# Editing a minibinder against a GNAT family N-acetyltransferase

Our target is a GNAT family N-acetyltransferase from Gammaproteobacteria: MVVLREMRQEEYPAYCQYFVDDYSQEIAKNYGHSLDVSIELAKKDLHRCFPNGLEGNEHSLLCIDAEINGELKLVGYLWHSINVSDKSTFIYDFFVSSEYRGFGFGTQSISVLEAQLQTIGISQIKLRVAYHNERALKLYRDVGFEITGFNMSKKISG

We begin with this 63-residue minibinder: MLTAKVEDNRLYIEFDDGDVLAWVDLDNPDDPTFDGLDGVESAVLEFDEEDESFTLTMFYKDA

Backbone model:
Amino acid sequence: MVVLREMRQEEYPAYCQYFVDDYSQEIAKNYGHSLDVSIELAKKDLHRCFPNGLEGNEHSLLCIDAEINGELKLVGYLWHSINVSDKSTFIYDFFVSSEYRGFGFGTQSISVLEAQLQTIGISQIKLRVAYHNERALKLYRDVGFEITGFNMSKKISG
Amino acid sequence: MLTAKVEDNRLYIEFDDGDVLAWVDLDNPDDPTFDGLDGVESAVLEFDEEDESFTLTMFYKDA
């Protein structure tokens, strides 16, 4: 069982350190910048989204708690921002700590988020999906996933 | 972060740890499966050539 809750002020510095460390590695790999430059770019992006920390902004920075041995433990983070006009939310960062991976907490977190958002009329969840190499991109083009706006029915398992 | 990979004639969308969020059989690319997400009515996976990234949009039935 997973619970999504607002991040506490005392948890924010640890999140920021995690985010900068993780995102700077991605920047360095993808754009060839030095690690020092990549760290500064990551900090700049974080500050742009949270200029006053957790106070007074439209971004929602959630902690993921999971029940382990009858006790809720912090297992990860979920950062999203709601667009009321198109009834959607966009997930900017979604993380489950390595020691808690493999338990399905990622899927459970999305399910809990959907249930919370449904109560306020949000009906779309958007996420960025990375690709590692040209093969994944070439497959997308060859298979024809480039058609936008196609709604596909959810496949019902067995 | 989610990643897309191809394995055994399927496209998987996975969390960083390899847990599967969704997959689609490449012989039936319009019919994805979402494991454990009962509310998803439809989904679109789009690639933006200018941003060089994929966006997954999941649509829920109370839209």

The site centers on a target strand running from Gln124 to Ala130. The binder's first and sixth strands pair with it through backbone hydrogen bonds, while hydrophobic side chains reach toward target helices around Ile110 and Tyr140. Every edit is in the binder, and every residue numbered above 63 belongs to the target. All the structures and outcomes we discuss come from computation, with nothing measured at the bench.

## The central strand and its flanking helices

We start with Ala4Asn + Val6Ser, which the modeled complex suggests greatly loosens binding relative to the starting design. Binder Ala4 hydrogen-bonds through its backbone to target Ala130, and Val6 rests against Leu139. The variant has no reliable placement, so we cannot trace its contacts, but polar replacements may suit this greasy patch poorly.

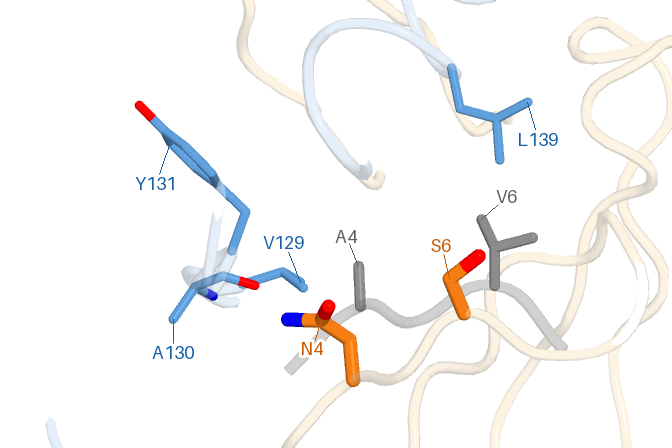
Ala4Asn + Val6Ser overlaid on the earlier pose near Ala130 and Leu139, with old side chains gray, new ones orange and target residues blue. Each close-up shows one of several predicted models, with close polar atoms joined by dashes; a bond that most other predictions lack is treated as absent in the text.

If Ser42Ile + Leu56Gln goes ahead, the starting design is expected to remain by far the better binder. Ser42 has no consistent contact, while Leu56 pairs backbones with target Leu127. Glutamine could make that bond too, yet the docking becomes uncertain. Perhaps its amide is unwelcome among hydrophobic neighbors.

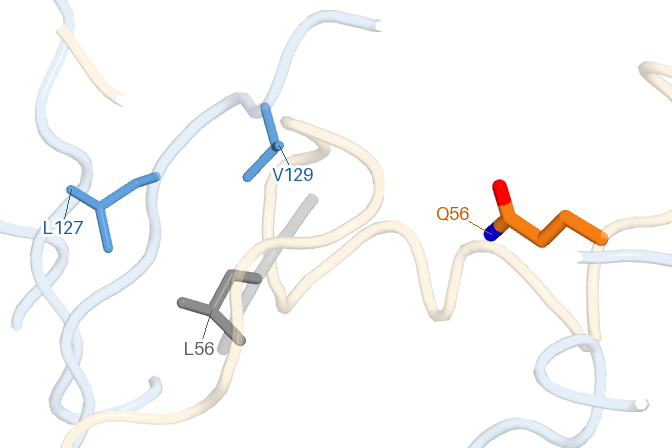
Leu56Gln overlaid on the earlier pose beside target Leu127 and Val129.

Leu37Phe + Glu49Ser is predicted to weaken binding sharply. Binder Leu37 nestles against Thr107, Ile110 and Ser111 on a target helix, and Glu49 only grazes Arg141. The model cannot settle this variant on the target. A rigid ring may crowd the helix, though we cannot separate that from losing the glutamate.

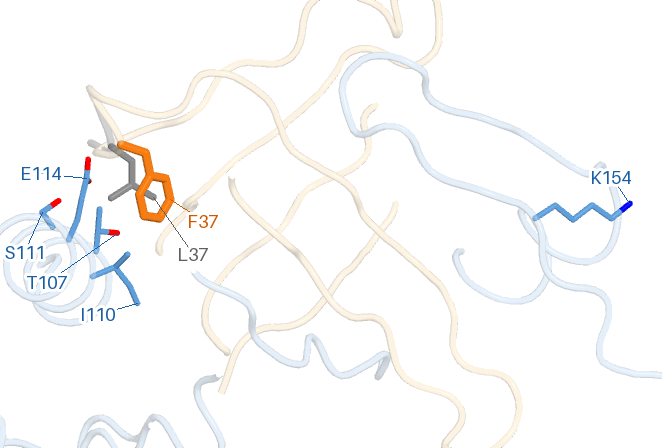
Leu37Phe with target Thr107, Ile110, Ser111 and Glu114.

With Asp35Asn + Phe54Tyr, the modeled complex suggests essentially unchanged binding. Binder position 35 brushes Thr107 either way. Tyr54 keeps the phenylalanine's backbone bond to Val129 and its contacts with Val129 and Tyr131, but leaves Tyr140 as the pose shifts. The added hydroxyl brings no evident gain, and we keep the starting design.

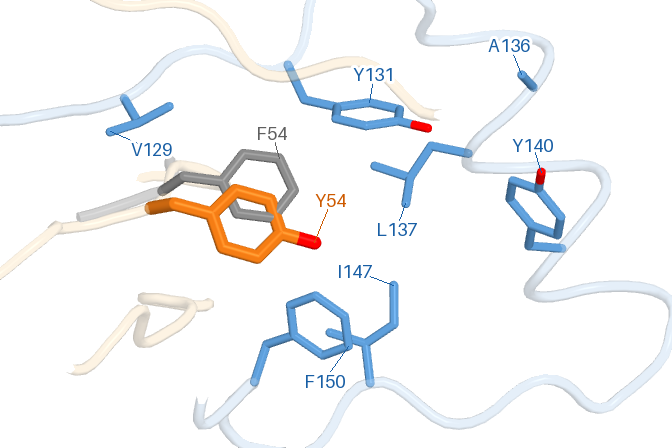
Phe54Tyr with target Val129, Tyr131 and Tyr140.

Should we make Asp17His + Leu21Gln, the starting design is predicted to bind far better. Binder Asp17 lies against Arg101 and hydrogen-bonds to the backbone of Gly102, while Leu21 covers Ile110. No dependable pose emerges. Removing an acid beside an arginine could hurt, and so could making a hydrophobic contact polar.

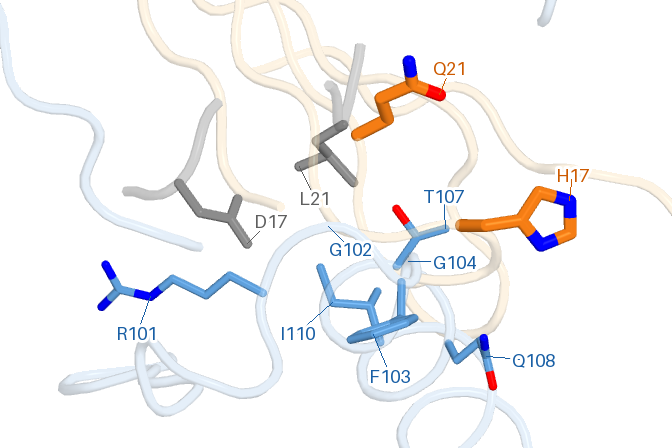
Asp17His + Leu21Gln overlaid on the earlier pose near target Arg101, Gly102 and Ile110.

Gly36Leu + Leu56Tyr weakens predicted binding. Binder Gly36 skims Thr107 and Ser111, whereas leucine finds no lasting partner. Tyr56 preserves the backbone bond to Leu127, so a ring can sit here with the pairing intact. Farther off, Asp19 loses its hold on the target's Gly102 and Gly104, but the contacts do not tell us which edit is responsible.

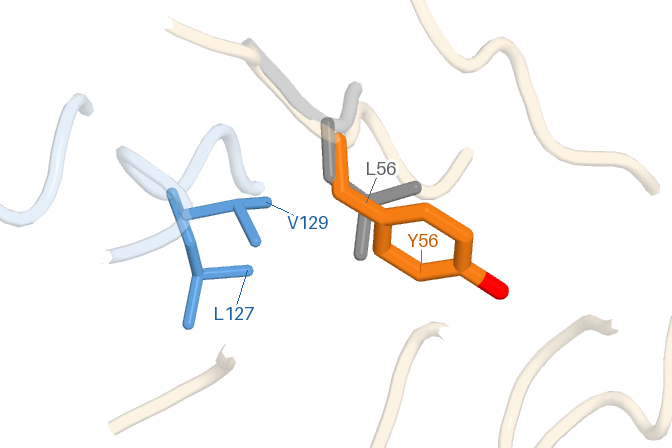
Leu56Tyr beside target Leu127 and Val129.

For Asp30Leu + Phe54Trp, the model suggests much looser binding. Binder Asp30 makes only glancing contact with Phe150 and Met152, while Phe54 fits against Val129, Tyr131 and Tyr140. The variant cannot be placed with confidence. Since tyrosine was accommodated earlier, tryptophan's wider double ring may exceed the available room.

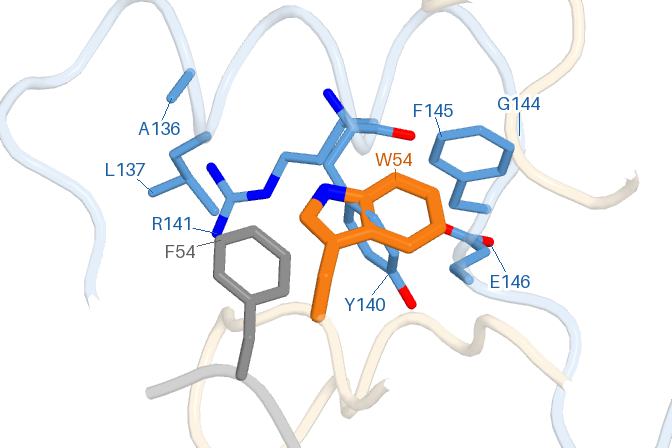
Phe54Trp overlaid on the earlier pose near target Ala136, Leu137 and Tyr140.

If we try Val6Met + Ile13Glu, the starting design should, by prediction, stay far ahead. Binder Val6 and Ile13 meet Leu139 and Val129 respectively, and the edited complex has no trustworthy arrangement. Methionine remains hydrophobic, but glutamate brings a charge toward Val129. Burying that charge is a plausible cost.

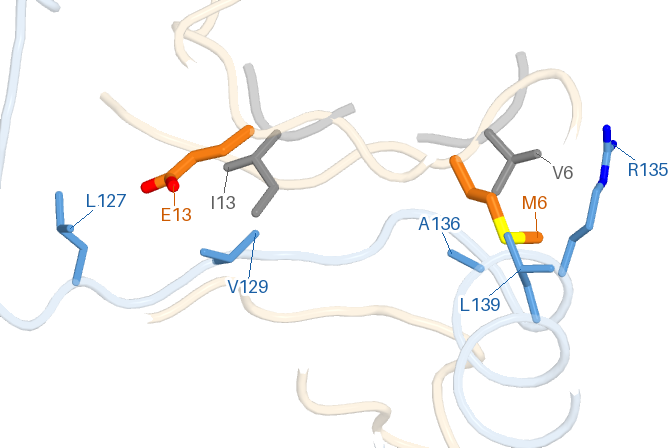
Val6Met + Ile13Glu overlaid on the earlier pose near target Val129 and Leu139.

## The ends of the binder and the strand beside them

Leu2Phe + Tyr60Leu is predicted to strengthen binding greatly. Binder Phe2 retains Leu127, Val129 and the backbone bond to Ala130, and now reaches Phe94 as well. Leu60 keeps the tyrosine's contacts with Glu114, Ser123 and Ile125 and adds Gln118. Elsewhere, binder Asp16 gains a salt bridge to Arg101, although Asp19 loses its contacts with Gly102 and Gly104.

A larger ring may fill the hydrophobic space at one end while leucine fits more neatly at the other. We cannot divide the credit, and both edits go forward in the best design so far.

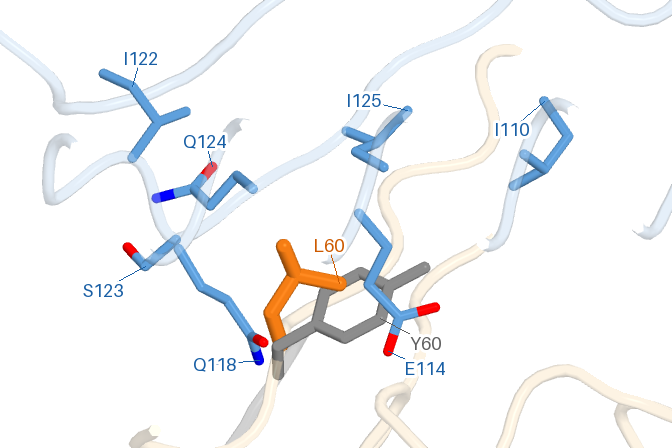
Tyr60Leu with target Glu114, Gln118, Ser123 and Ile125.

The modeled complex suggests that Lys5Arg + Phe54Tyr greatly loosens binding against this new reference. Binder Lys5 leans on His132, whereas arginine merely brushes Tyr131. Tyr54 trades Tyr140 for Tyr131, and Val6 loses its contacts with Asn133 and Arg135. Tyrosine was part of a neutral pair earlier, so the arginine or the changed background may matter here.

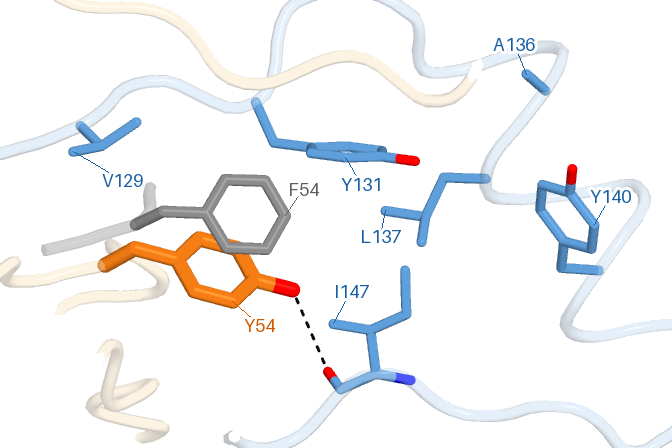
Phe54Tyr among target Val129, Tyr131, Tyr140 and Ile147.

## Around the target's Gly149 and Met152

If Asp35His + Glu41Lys goes ahead, the best design so far is expected to remain the better binder. Histidine gives up the aspartate's faint touch on Thr107. Glu41 has no regular partner, and lysine only just reaches Met152. Meanwhile, binder Phe15 comes away from Thr107 and Ile110, a loss that the new contacts may not repay.

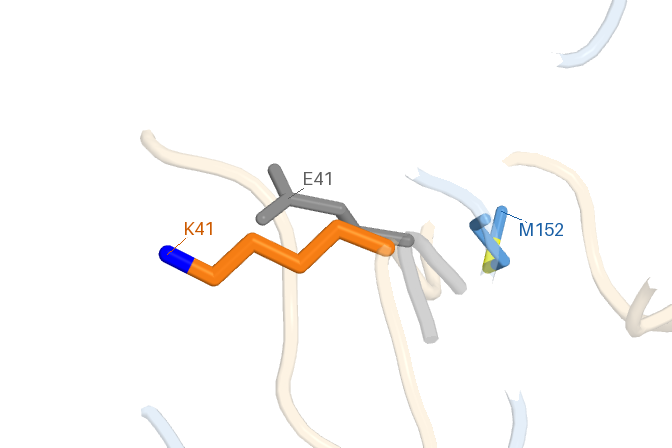
Glu41Lys beside target Met152.

Asp35His + Ala43Gly strengthens predicted binding. This time binder His35 lies against Met152. Ala43 only grazed Phe150, but Gly43 forms a backbone hydrogen bond with Gly149, and binder Leu26 gains Val143 and Ile147. Removing a methyl group may let the binder's fifth strand approach this target strand closely enough to pair.

Histidine also appeared in the previous, weaker variant, so it does not guarantee a gain, and glycine is never tested alone. We carry both edits forward.

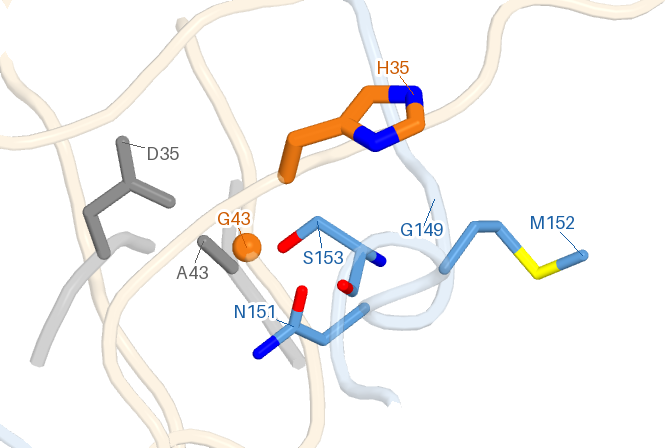
Ala43Gly + Asp35His with target Gly149, Asn151 and Met152.

## The Tyr140 helix and the paired strands

According to the model, Ala4Met + Phe47His loosens binding severely compared with the updated design. Met4 keeps the backbone bond to Ala130 and adds contacts with Val129 and Ala136. His47 still meets Leu137 and Tyr140, but loses the phenylalanine's contact with Tyr131 and its backbone hydrogen bond to Tyr140. A smaller, more polar ring may cover this patch less well.

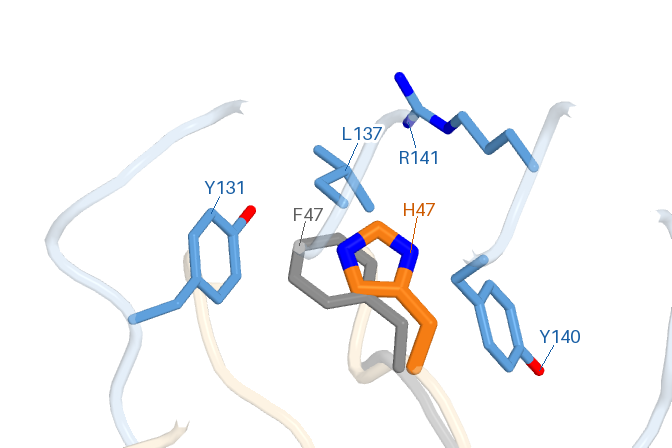
Phe47His with target Tyr131, Leu137 and Tyr140.

Were we to make Leu45Trp + Leu56Trp, the best design so far would be the much stronger binder in the prediction. Binder Leu45 and Leu56 engage Ile147 and Leu127 respectively, each through packing and a backbone bond. With tryptophans, the pose is unresolved. Their combined bulk may keep the strands from meeting.

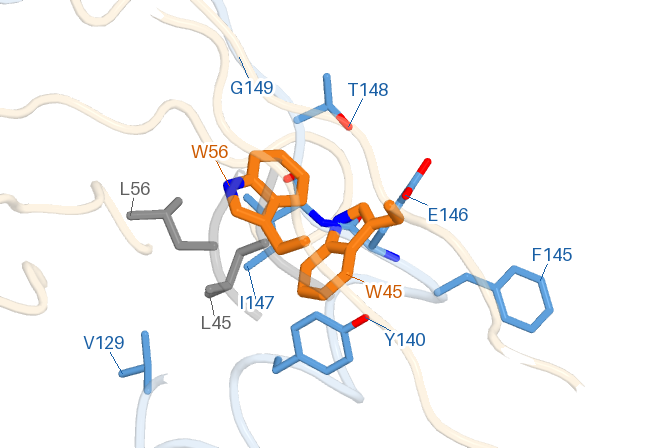
Leu56Trp + Leu45Trp overlaid on the earlier pose near target Val129, Tyr140 and Ile147.

Phe47Ser + Glu49Leu is computed to weaken binding. Binder Ser47 still touches Tyr140 but loses the backbone bond to it, along with the contacts to Tyr131 and Leu137. Glu49 forms a salt bridge with Arg141 in the best design so far, and leucine cannot replace it. Both the lost packing and the lost charge pair probably contribute.

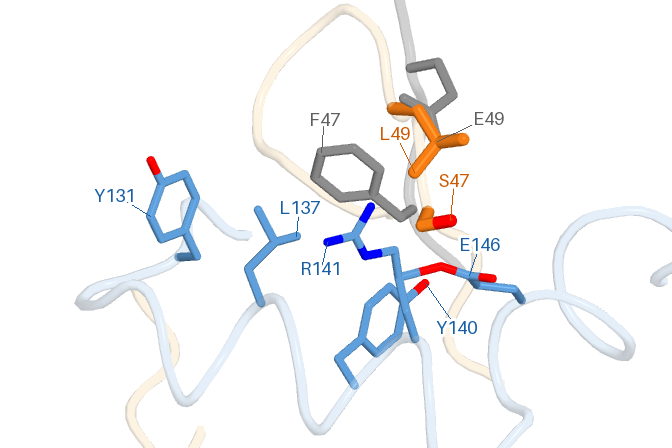
Phe47Ser + Glu49Leu with target Tyr131, Leu137, Tyr140 and Arg141.

The modeling points to far looser binding for Leu45Pro + Thr57Ile. Binder Leu45 pairs with Ile147, and Thr57 sits against the polar Gln124 and Lys126. We get no convincing placement afterward. Proline lacks a backbone amide hydrogen and bends strands, so disrupted pairing is a reasonable guess.

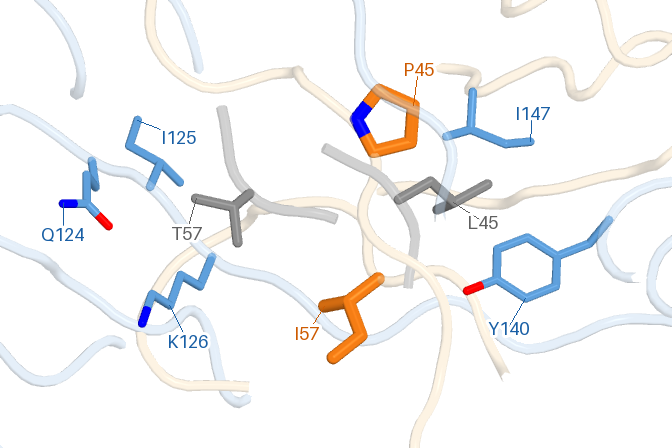
Thr57Ile + Leu45Pro overlaid on the earlier pose near target Gln124, Lys126 and Ile147.

If Leu56Asp + Leu60Phe goes ahead, the best design so far is predicted to stay well in front, by a large margin. Binder Leu56 contacts Leu127, while Leu60 meets Glu114, Ser123 and Ile125. The variant's position is uncertain. Position 60 held a ring in the starting design, which makes a charge beside Leu127 the likelier problem.

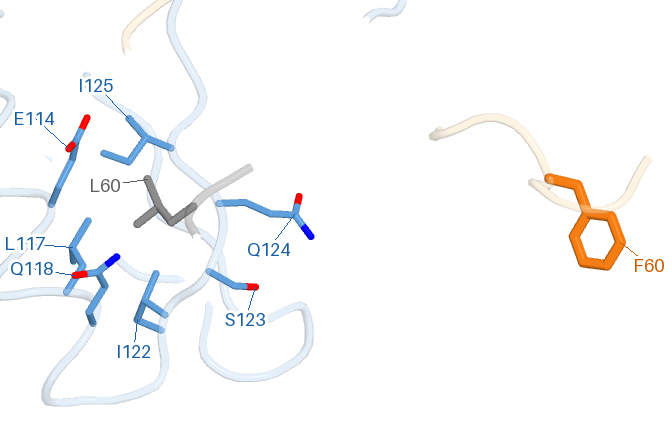
Leu60Phe overlaid on the earlier pose near target Glu114, Gln118 and Ile125.

Val40Asn + Phe47Tyr weakens predicted binding drastically. Binder Val40 makes a backbone hydrogen bond to Asn151, and Phe47 lies among Tyr131, Leu137 and Tyr140. Again the docking is unreliable. That patch may dislike added polarity, as the histidine and serine variants also hint, but asparagine could instead be reshaping the binder's loop.

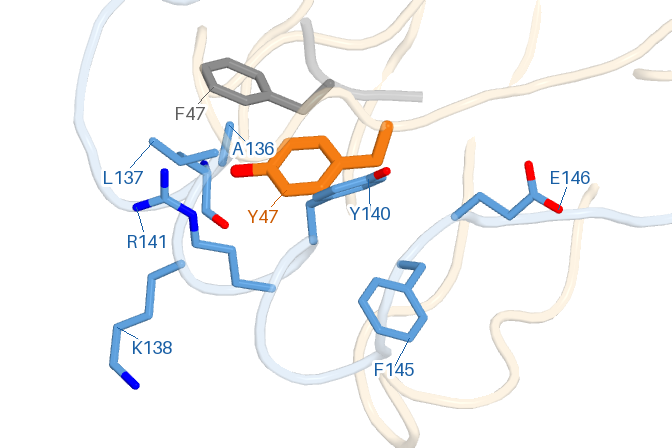
Phe47Tyr overlaid on the earlier pose near target Leu137, Tyr140 and Arg141.

## What this target wants from a binder

The best design overall carries Leu2Phe + Asp35His + Ala43Gly + Tyr60Leu. It has a confidently modeled interface and is predicted to bind far better than the start.

Its sequence is: MFTAKVEDNRLYIEFDDGDVLAWVDLDNPDDPTFHGLDGVESGVLEFDEEDESFTLTMFLKDA

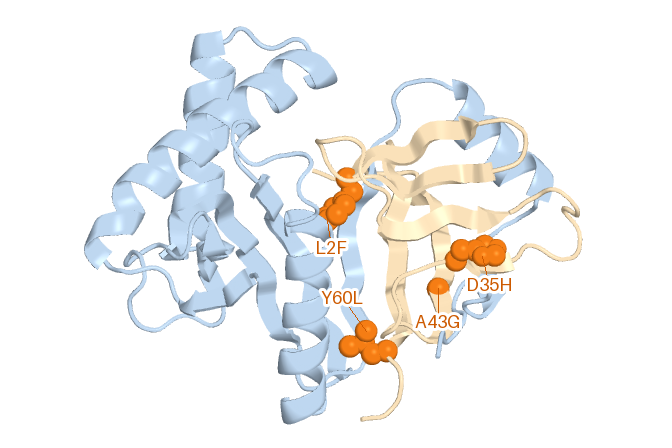
The whole final complex, with the target pale blue, the binder pale orange and side chains that differ from the start as orange spheres.

The predictions favor backbone pairing along two target segments. Binder positions 2, 4, 54, 56, 58 and 60 bond to the stretch from Ser123 to Ala130, while 34, 41, 43 and 45 bond to the stretch from Ile147 to Met152.

Around that framework, they favor fitted hydrophobic side chains: phenylalanine at 2 toward Phe94, phenylalanine at 47 and 54 toward Tyr131 and Tyr140, and leucine at 45, 56 and 60. Val6, Ile13, Phe15, Leu21 and Leu37 cover further nonpolar surface. Glycine at 43 and histidine at 35 are favored together, and acids at 17 and 49 suit the target's Arg101 and Arg141.

The predictions disfavor polar or charged groups at the hydrophobic contacts, tryptophan at 45, 54 or 56, and proline in a pairing strand. Because every round changed two residues, these preferences for individual positions remain inferences.